Biochemist: The site on this HNH domain-containing protein from Actinomycetes mixes small nonpolar side chains with charged groups and exposed backbone. How does a minibinder cover it without stranding polar atoms away from water?

The target is: MTISDHDAITVDTLAGPQSPDGVVIRSDLLPPGTHGSNLRGIVDRRVWDALRLPICATAGNRCEICGDEVIRNGRPGRPDCHEKWVFEFPGQRPTQRLRRLIALCPGCHQVQHSGLARVKGLEHEVVERLCRLNRWSRSRAESDLDRSSDRCRYLDRFDWDLDLSALSDRLVIHGYPAMRIPAADRARLGNSFFGLPPHCESEAY

The starting binder is: MKRRSRLFWNKYSIRSPEQVFLLLKTSPGFRKQFSRVLAKYGLTLEQVLEIRKKHGDDFIATKEEVLDLVDNQ

Predicted starting complex, target first:
């Protein structure tokens, strides 16, 4: 692996002038093999709420990308809480590492799920937001969604270990004191296709 | 009463039957994950495809029938 996967995978341009390319937001499509076994899928609802609510509060109930207040049903509401991941190959072992949790308005969160937006006939809203926030042409926004799809297909070639060590100071997952979950265990621990609850005991403090 | 799981997870993580089988066709990562999920219930992908062939697309909409099949093995 001599080509830097970091240039293709680890660019985190959520907001601000620190972005190397001036990119404010991109679609970070997750490989379908991880669906249902990411952090939200591994912990129960009560633990997820304990993790997400402080994130929203620290963000002042505003989107950390666009800064907008969130309005739900005509009233102030909380942002969504999104998992930001880094996909990397330390020691040739494919590892999906949690970088942080981030508060997003529904519009910016929809950009993160552009594949779902397409299925729902809402891809035009994703394209519009990419254009507005990044100051891109429509052609560039559409090209970047193609890049995101290509990246997603590449990542889907690998079996990803899960690294949740970024939460070691506030989350305990019983059975995994190093906060690393082997790829083979993720299916057992995550939400199943059949809607069964998670198998892994966890605590947030 | 069997609606609790559907209502609780209806909008978040459970895909439609069409989406599931499209991903089984097009995503090696999803096939591997789905097979691992089935294995914890003693099922193989072949068994699920055979059940779907027999019952059509409605099979995916009735999760309870799959669970009943597992319980009766």
């Amino acid at each position: 692996m001599t080509i830097s996967d970091h240039d293709a995978i680890t660019v985190d341009t959520l907001a601000g002038p620190q972005s190397p390319d001036g990119v404010v937001i991109r679609s970070d499509l997750l490989p379908p093999g991880t669906h249902g076994s990411n952090l939200r899928g591994i912990v129960d609802r009560r633990v997820w709420d304990a993790l997400r609510l402080p994130i929203c509060a620290t963000a002042g109930n505003r989107c950390e990308i666009c800064g907008d207040e969130v309005i739900r049903n005509g009233r102030p509401g909380r942002p969504d809480c999104h998992e930001k991941w880094v996909f990397e190959f330390p020691g040739q072992r494919p590892t999906q590492r949690l970088r942080r949790l981030i508060a997003l308005c529904p519009g910016c969160h929809q950009v993160q799920h552009s594949g779902l937006a397409r299925v729902k006939g809402l891809e035009h809203e994703v394209v519009e937001r990419l254009c507005r926030l990044n100051r891109w042409s429509r052609s560039r926004a559409e090209s970047d969604l193609d890049r995101s799809s290509d990246r997603c297909r590449y990542l889907d070639r690998f079996d990803w270990d899960l690294d949740l060590s970024a939460l070691s100071d506030r989350l305990v997952i019983h059975g995994y004191p190093a906060m690393r979950i082997p790829a083979a265990d993720r299916a057992r621990l995550g939400n199943s296709f059949f809607g069964l609850p998670p198998h892994c005991e966890s605590e947030a403090y | 009463m069997k609606r609790r799981s559907r209502l609780f997870w209806n909008k978040y993580s459970i895909r439609s039957p069409e989406q599931v089988f499209l991903l089984l066709k097009t995503s090696p990562g999803f096939r591997k994950q789905f097979s691992r999920v089935l294995a914890k219930y003693g099922l193989t992908l072949e068994q699920v495809l055979e059940i779907r062939k027999k019952h059509g697309d409605d099979f995916i909409a009735t999760k309870e029938e799959v669970l009943d099949l597992v319980d009766n093995q």

Structural biologist: We can compare each variant with its parent, the best design so far. All structures and outcomes here are computed, not measured.

Biochemist: In binder helix 3, Lys40 lies against target Arg188 and hydrogen-bonds to its backbone and to His199. Which binds more strongly, Lys40Leu or the parent?

Structural biologist: The variant is predicted to, and becomes the parent. The binder shifts, and leucine rests on Arg188 without either hydrogen bond, suggesting that nonpolar contact suffices here.

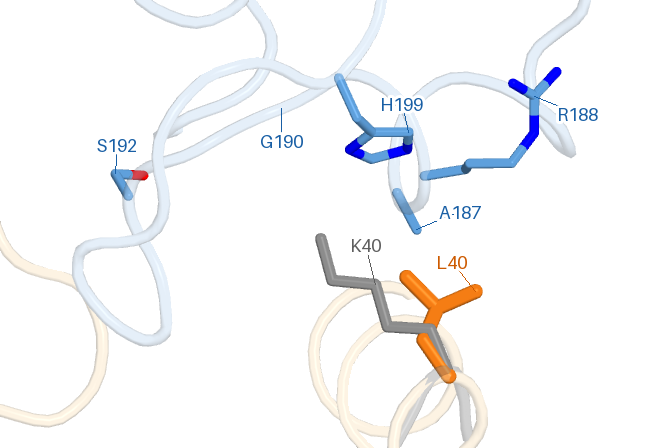
Lys40Leu near target Arg188 and His199, with the old side chain gray, the new one orange and target residues blue. These views use one predicted model apiece and draw its polar contacts as dashes; the description keeps to bonds found in a majority of the models.

Biochemist: The binder's loop residue Ser27 touches target Pro32 and hydrogen-bonds to Asp156. Is Ser27Trp a weaker or stronger partner?

Structural biologist: Far weaker, the prediction says. No reliable pose emerges, but an indole may be too bulky to replace that small hydroxyl.

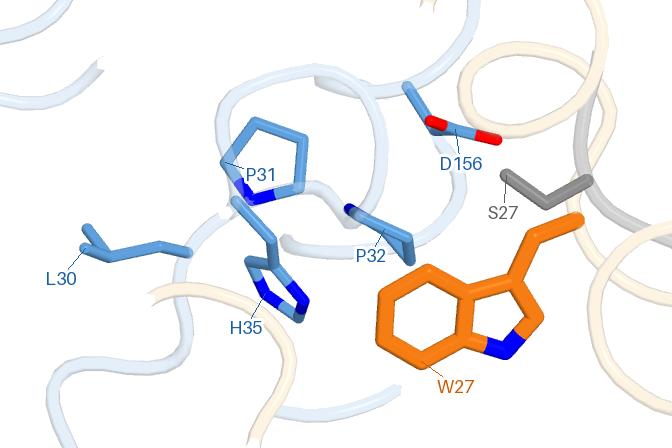
Ser27Trp overlaid on the parent's pose, near target Pro32 and Asp156.

Biochemist: Binder Leu40 rests on target Arg188. Should Leu40Phe be avoided?

Structural biologist: Yes, predicted binding drops sharply. The binder's placement becomes uncertain; perhaps a rigid ring fits less well than leucine's branched chain.

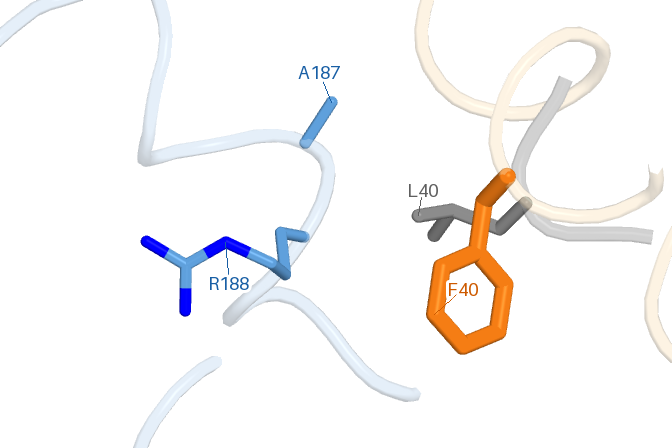
Leu40Phe beside target Ala187 and Arg188.

Biochemist: Gly29, early in binder helix 3, hydrogen-bonds through its backbone to target Asp156. Does binding get worse or better with Gly29His?

Structural biologist: Much worse, as modelled. Without a dependable structure, I can only infer that a side chain obstructs that close backbone approach.

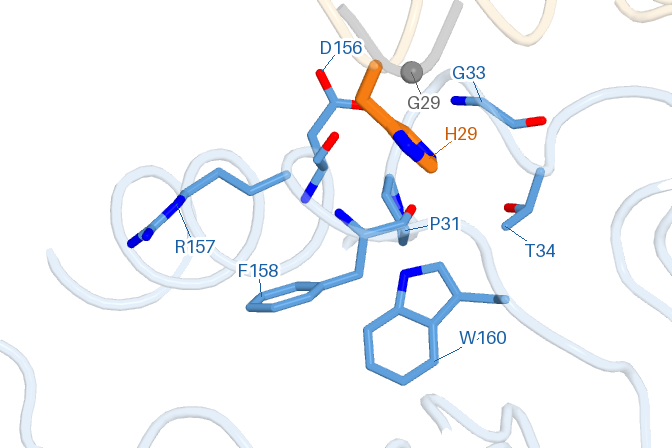
Gly29His overlaid on the parent's pose, near target Asp156 and Arg157.

Biochemist: In that helix, Pro28 grazes target Asp156, while Gln33 contacts target Gly33, Ala187 and Phe193. How does Pro28Asn with Gln33Arg rank against the parent?

Structural biologist: The parent is predicted to bind far more strongly. The variant has no trustworthy pose, and neither mutation can be blamed individually.

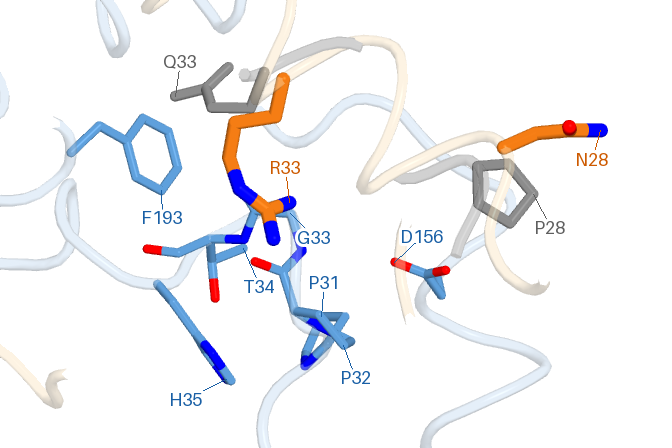
Pro28Asn and Gln33Arg overlaid on the parent's pose, near target Gly33, Asp156 and Phe193.

Biochemist: Phe8, in binder helix 1, lies against target Phe193 and Phe194. Is Phe8Arg weaker or stronger?

Structural biologist: Apparently neither in the prediction, so the parent stays. Arginine meets target Ser192 in a shifted pose, and binder Tyr41 leaves target Phe194. Those aromatic contacts seem dispensable.

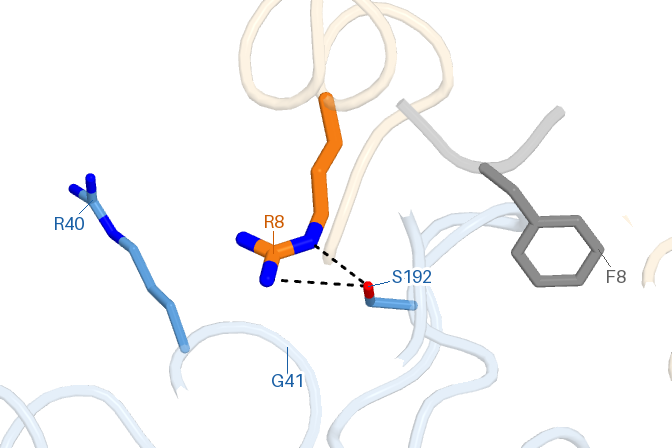
Phe8Arg near target Arg40 and Ser192, with the parent overlaid on the new pose.

Biochemist: Binder Arg36, in helix 3, forms a salt bridge with target Asp159, hydrogen-bonds to the Ala183 backbone and touches Ala184 and Ala187. Should we avoid Arg36His paired with Phe8Tyr at that aromatic contact?

Structural biologist: Yes, computed binding falls steeply, leaving no clear pose. Histidine is shorter and mostly neutral, so it probably cannot keep the salt bridge, though the tyrosine may contribute.

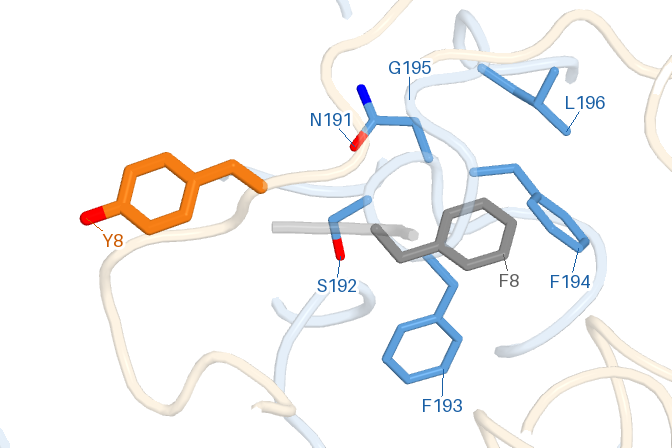
Phe8Tyr overlaid on the parent's pose, near target Phe193 and Phe194.

Biochemist: Next along the binder, Val37 contacts target Ala187, Phe193 and Phe194. Is binding worse or better with Val37Leu?

Structural biologist: Much worse is the expectation. The complex cannot be placed reliably; leucine's extra reach may crowd the interface.

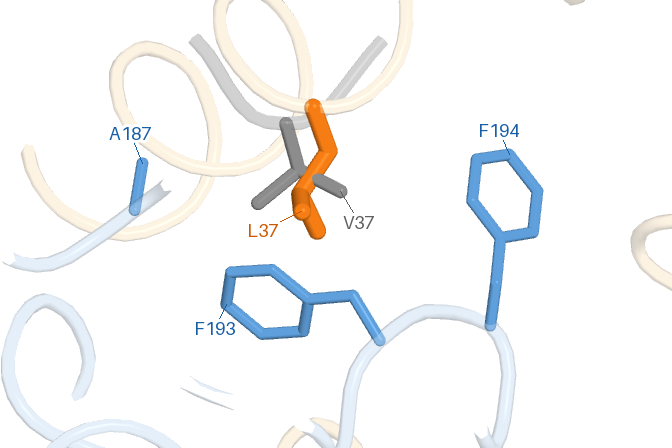
Val37Leu overlaid on the parent's pose, near target Ala187, Phe193 and Phe194.

Biochemist: The binder's loop residues Ile14 and Arg15 make no consistent target contact in this parent. Where does Ile14Phe with Arg15Leu rank?

Structural biologist: Higher in predicted binding, so both carry forward. The pose shifts, Phe14 covers target His35 and Gly36, and Leu15 brushes His35. Binder Asn10 and Lys11 gain hydrogen bonds to the target backbone, while binder Val37 and Leu38 leave target Phe194. A more hydrophobic loop may help, but the mutations' effects cannot be separated.

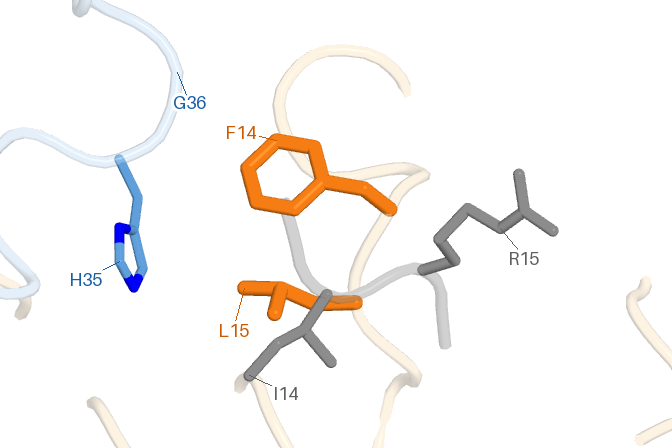
Ile14Phe and Arg15Leu near target His35 and Gly36, with the parent overlaid on the new pose.

Biochemist: Binder Leu15 now skims target His35, and Val37 touches target Ala187 and Phe193. Is Leu15Phe with Val37Leu a weaker or stronger partner?

Structural biologist: Weaker, as computed. Phe15 meets His35 and Leu37 trades Ala187 for target Ser192, but the binder moves and loses those new hydrogen bonds. Its earlier result makes Val37Leu the likelier cause.

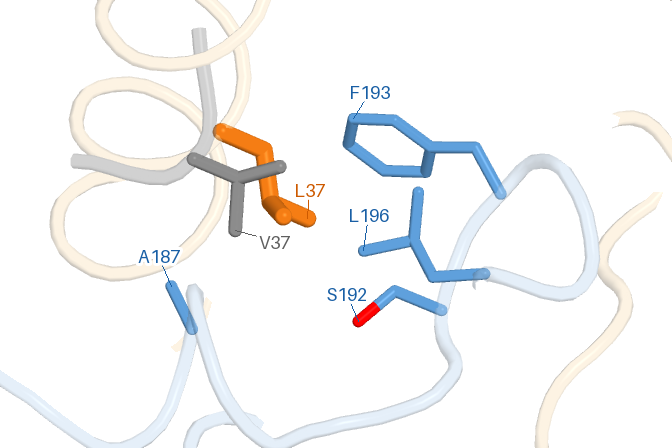
Val37Leu among target Ala187, Ser192 and Phe193.

Biochemist: Binder Ser27 still engages target Pro32 and Asp156. Should Ser27Tyr be avoided?

Structural biologist: Yes, modelled binding drops. Tyrosine touches both, plus target Cys152 and Arg153, but the Asp156 hydrogen bond disappears, as do those from binder Asn10 and Lys11 as the pose shifts. Extra packing apparently cannot compensate.

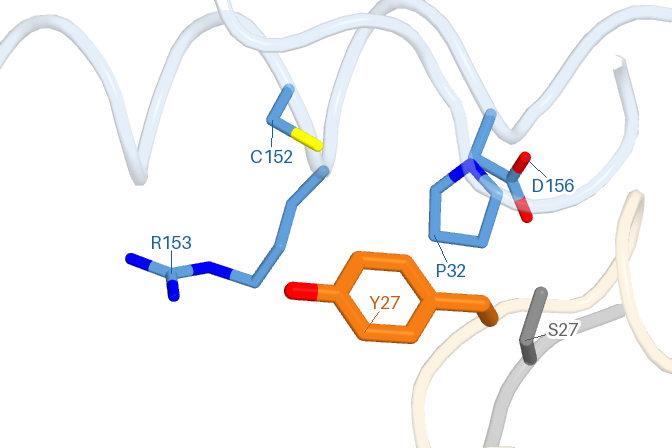
Ser27Tyr beside target Pro32, Cys152, Arg153 and Asp156.

Biochemist: Asn10, in binder helix 1, hydrogen-bonds to the target backbone at Ser192 and Phe193, and touches Phe193 and Gly195. Does Asn10Ser make binding worse or better?

Structural biologist: Most likely neither, by prediction, so Asn10 stays. Ser10 hydrogen-bonds to target Asn191, Ser192 and Gly195, plausibly an even exchange.

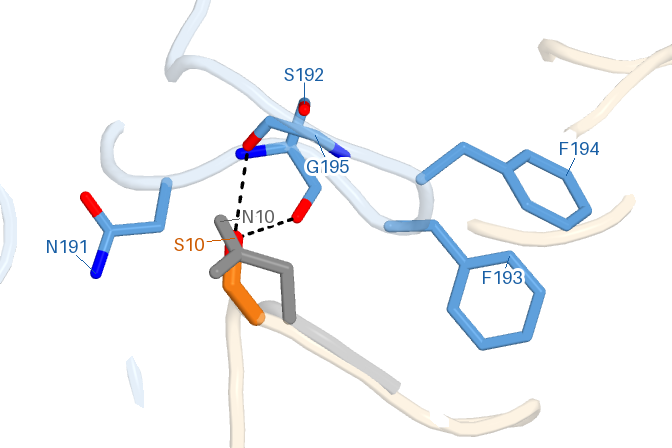
Asn10Ser beside target Asn191, Ser192 and Gly195.

Biochemist: With binder Asn10 on that backbone and Gln33 against target Gly33, Arg186 and Ala187, how does Asn10Asp plus Gln33Ile compare?

Structural biologist: The parent's predicted binding is far stronger. Ile33 keeps the glycine and alanine contacts, but Asp10 disengages and binder Lys11 loses its hydrogen bond. Aspartate's side chain cannot donate to a backbone carbonyl, which may explain part of this.

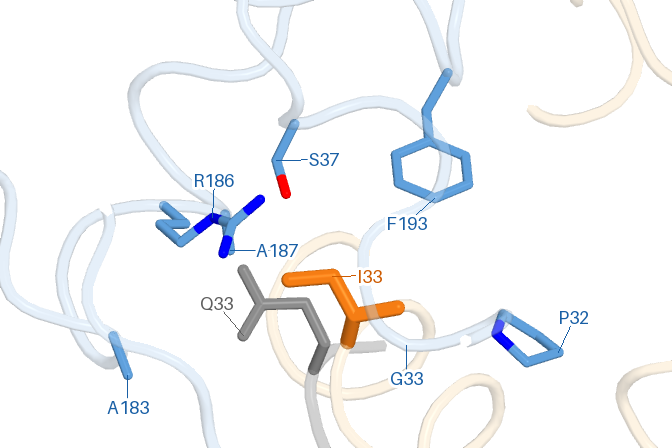
Gln33Ile near target Gly33, Arg186 and Ala187.

Biochemist: Leu23, in binder helix 2, sits on target Pro32. Is Leu23Tyr weaker or stronger?

Structural biologist: Stronger, the prediction suggests, and it becomes the parent. Tyrosine spans target Pro32 and His35, probably suiting both rings. In the shifted pose, binder Lys11 and Tyr12 reach target Gly36, and Lys11 bonds to the target's Ala187 backbone, although binder Asn10 loses its Ser192 bond.

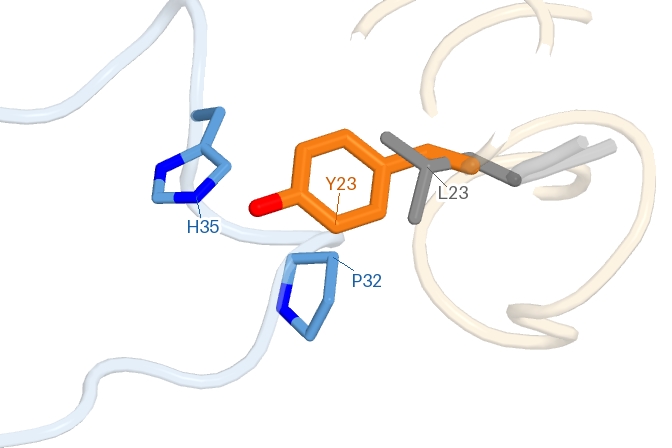
Leu23Tyr beside target Pro32 and His35.

Biochemist: Binder Gln33 now hydrogen-bonds to target Asp159 and the Ala183 backbone. Should Gln33Phe be avoided?

Structural biologist: Yes, expected binding falls sharply. The ring lies on target Gly36, Ser37 and Ala187, the pose changes, and binder Lys11 loses its bonds to Gly36 and Ala187. Packing seems a poor substitute for the amide's hydrogen bonds.

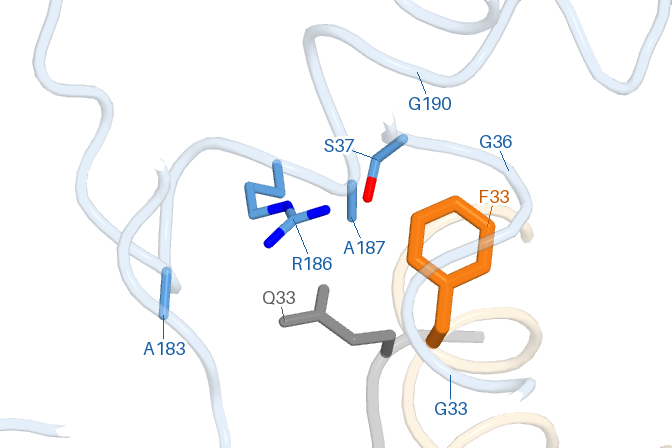
Gln33Phe near target Gly36, Ser37 and Ala187.

Biochemist: Gln19, in binder helix 2, just reaches target Leu116, and Val37 rests on target Ala187. Is binding worse or better with Gln19Phe and Val37Gln?

Structural biologist: Much worse, as predicted here. Phe19 contacts target Leu116 and Val119, and Gln37 hydrogen-bonds to the target backbone. However, the binder moves and those same Lys11 bonds break, which may outweigh the gains. Either mutation could be responsible.

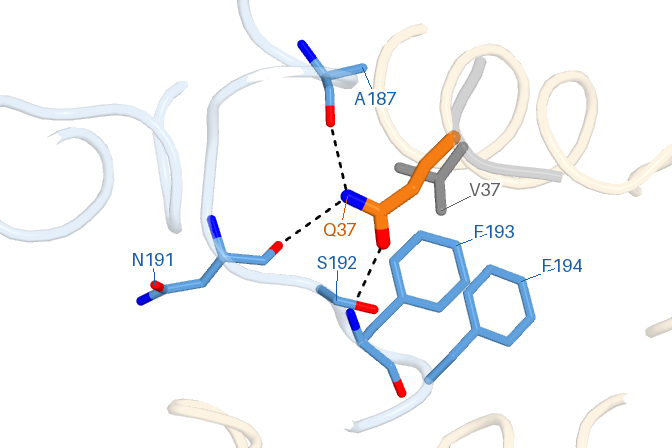
Val37Gln near target Ala187, Asn191 and Phe193, with the parent overlaid on the new pose.

Biochemist: Given binder Gln33's bonds to target Asp159 and Ala183, which binds more strongly, Gln33Lys or the parent?

Structural biologist: The parent, by a wide computed margin. Lysine touches target Gly33 and forms a salt bridge with Asp159, but sits near positively charged target Arg186. Repulsion may be the cost, along with binder Lys11's lost bond to target Gly36.

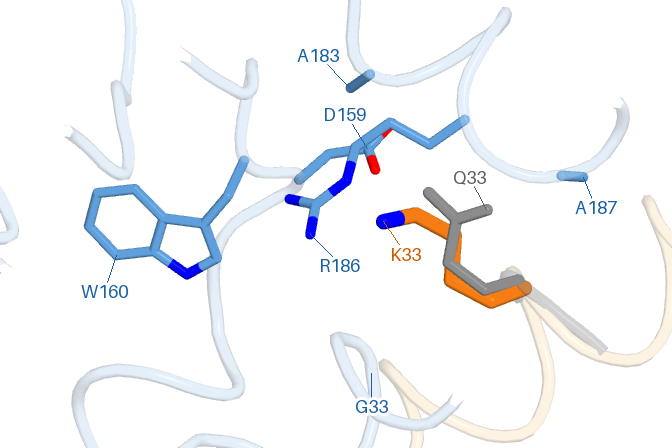
Gln33Lys near target Asp159 and Arg186.

Biochemist: Which design ranks best overall?

Structural biologist: The one carrying Ile14Phe, Arg15Leu, Leu23Tyr and Lys40Leu. It is predicted to bind far better than the start, with a confidently modelled interface.

Its sequence is: MKRRSRLFWNKYSFLSPEQVFLYLKTSPGFRKQFSRVLALYGLTLEQVLEIRKKHGDDFIATKEEVLDLVDNQ

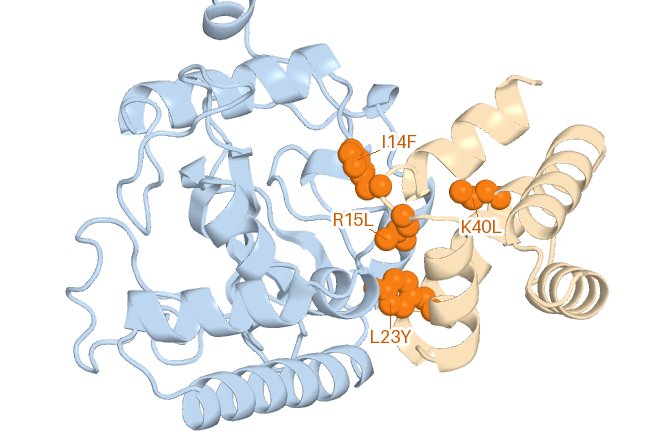
The final complex, with the target pale blue, the binder pale orange and side chains that differ from the start as orange spheres.

Biochemist: What does this target want from a binder?

Structural biologist: The predictions favor nonpolar and aromatic cover over target Pro32 and His35, supplied by binder Leu15, Tyr23 and Phe30. Phe14 accompanies Leu15, though it has no clear contact in the final pose. Around target Ala187 and Arg188, they favor modest aliphatic side chains, binder Val37 and Leu40.

They also favor precise polar pairing: the binder's small Ser27 and Gly29 at target Asp156, its Gln33 and Arg36 at target Asp159 and the Ala183 backbone, and its Lys11 at the backbone of target Gly36, Ala187 and Leu189. Binder positions 8 and 10 tolerate some change.

They argue against rings at binder positions 27, 29, 33 and 40, positive charge at 33, and longer side chains at 37. Added contacts can still rank lower when they displace hydrogen bonds elsewhere.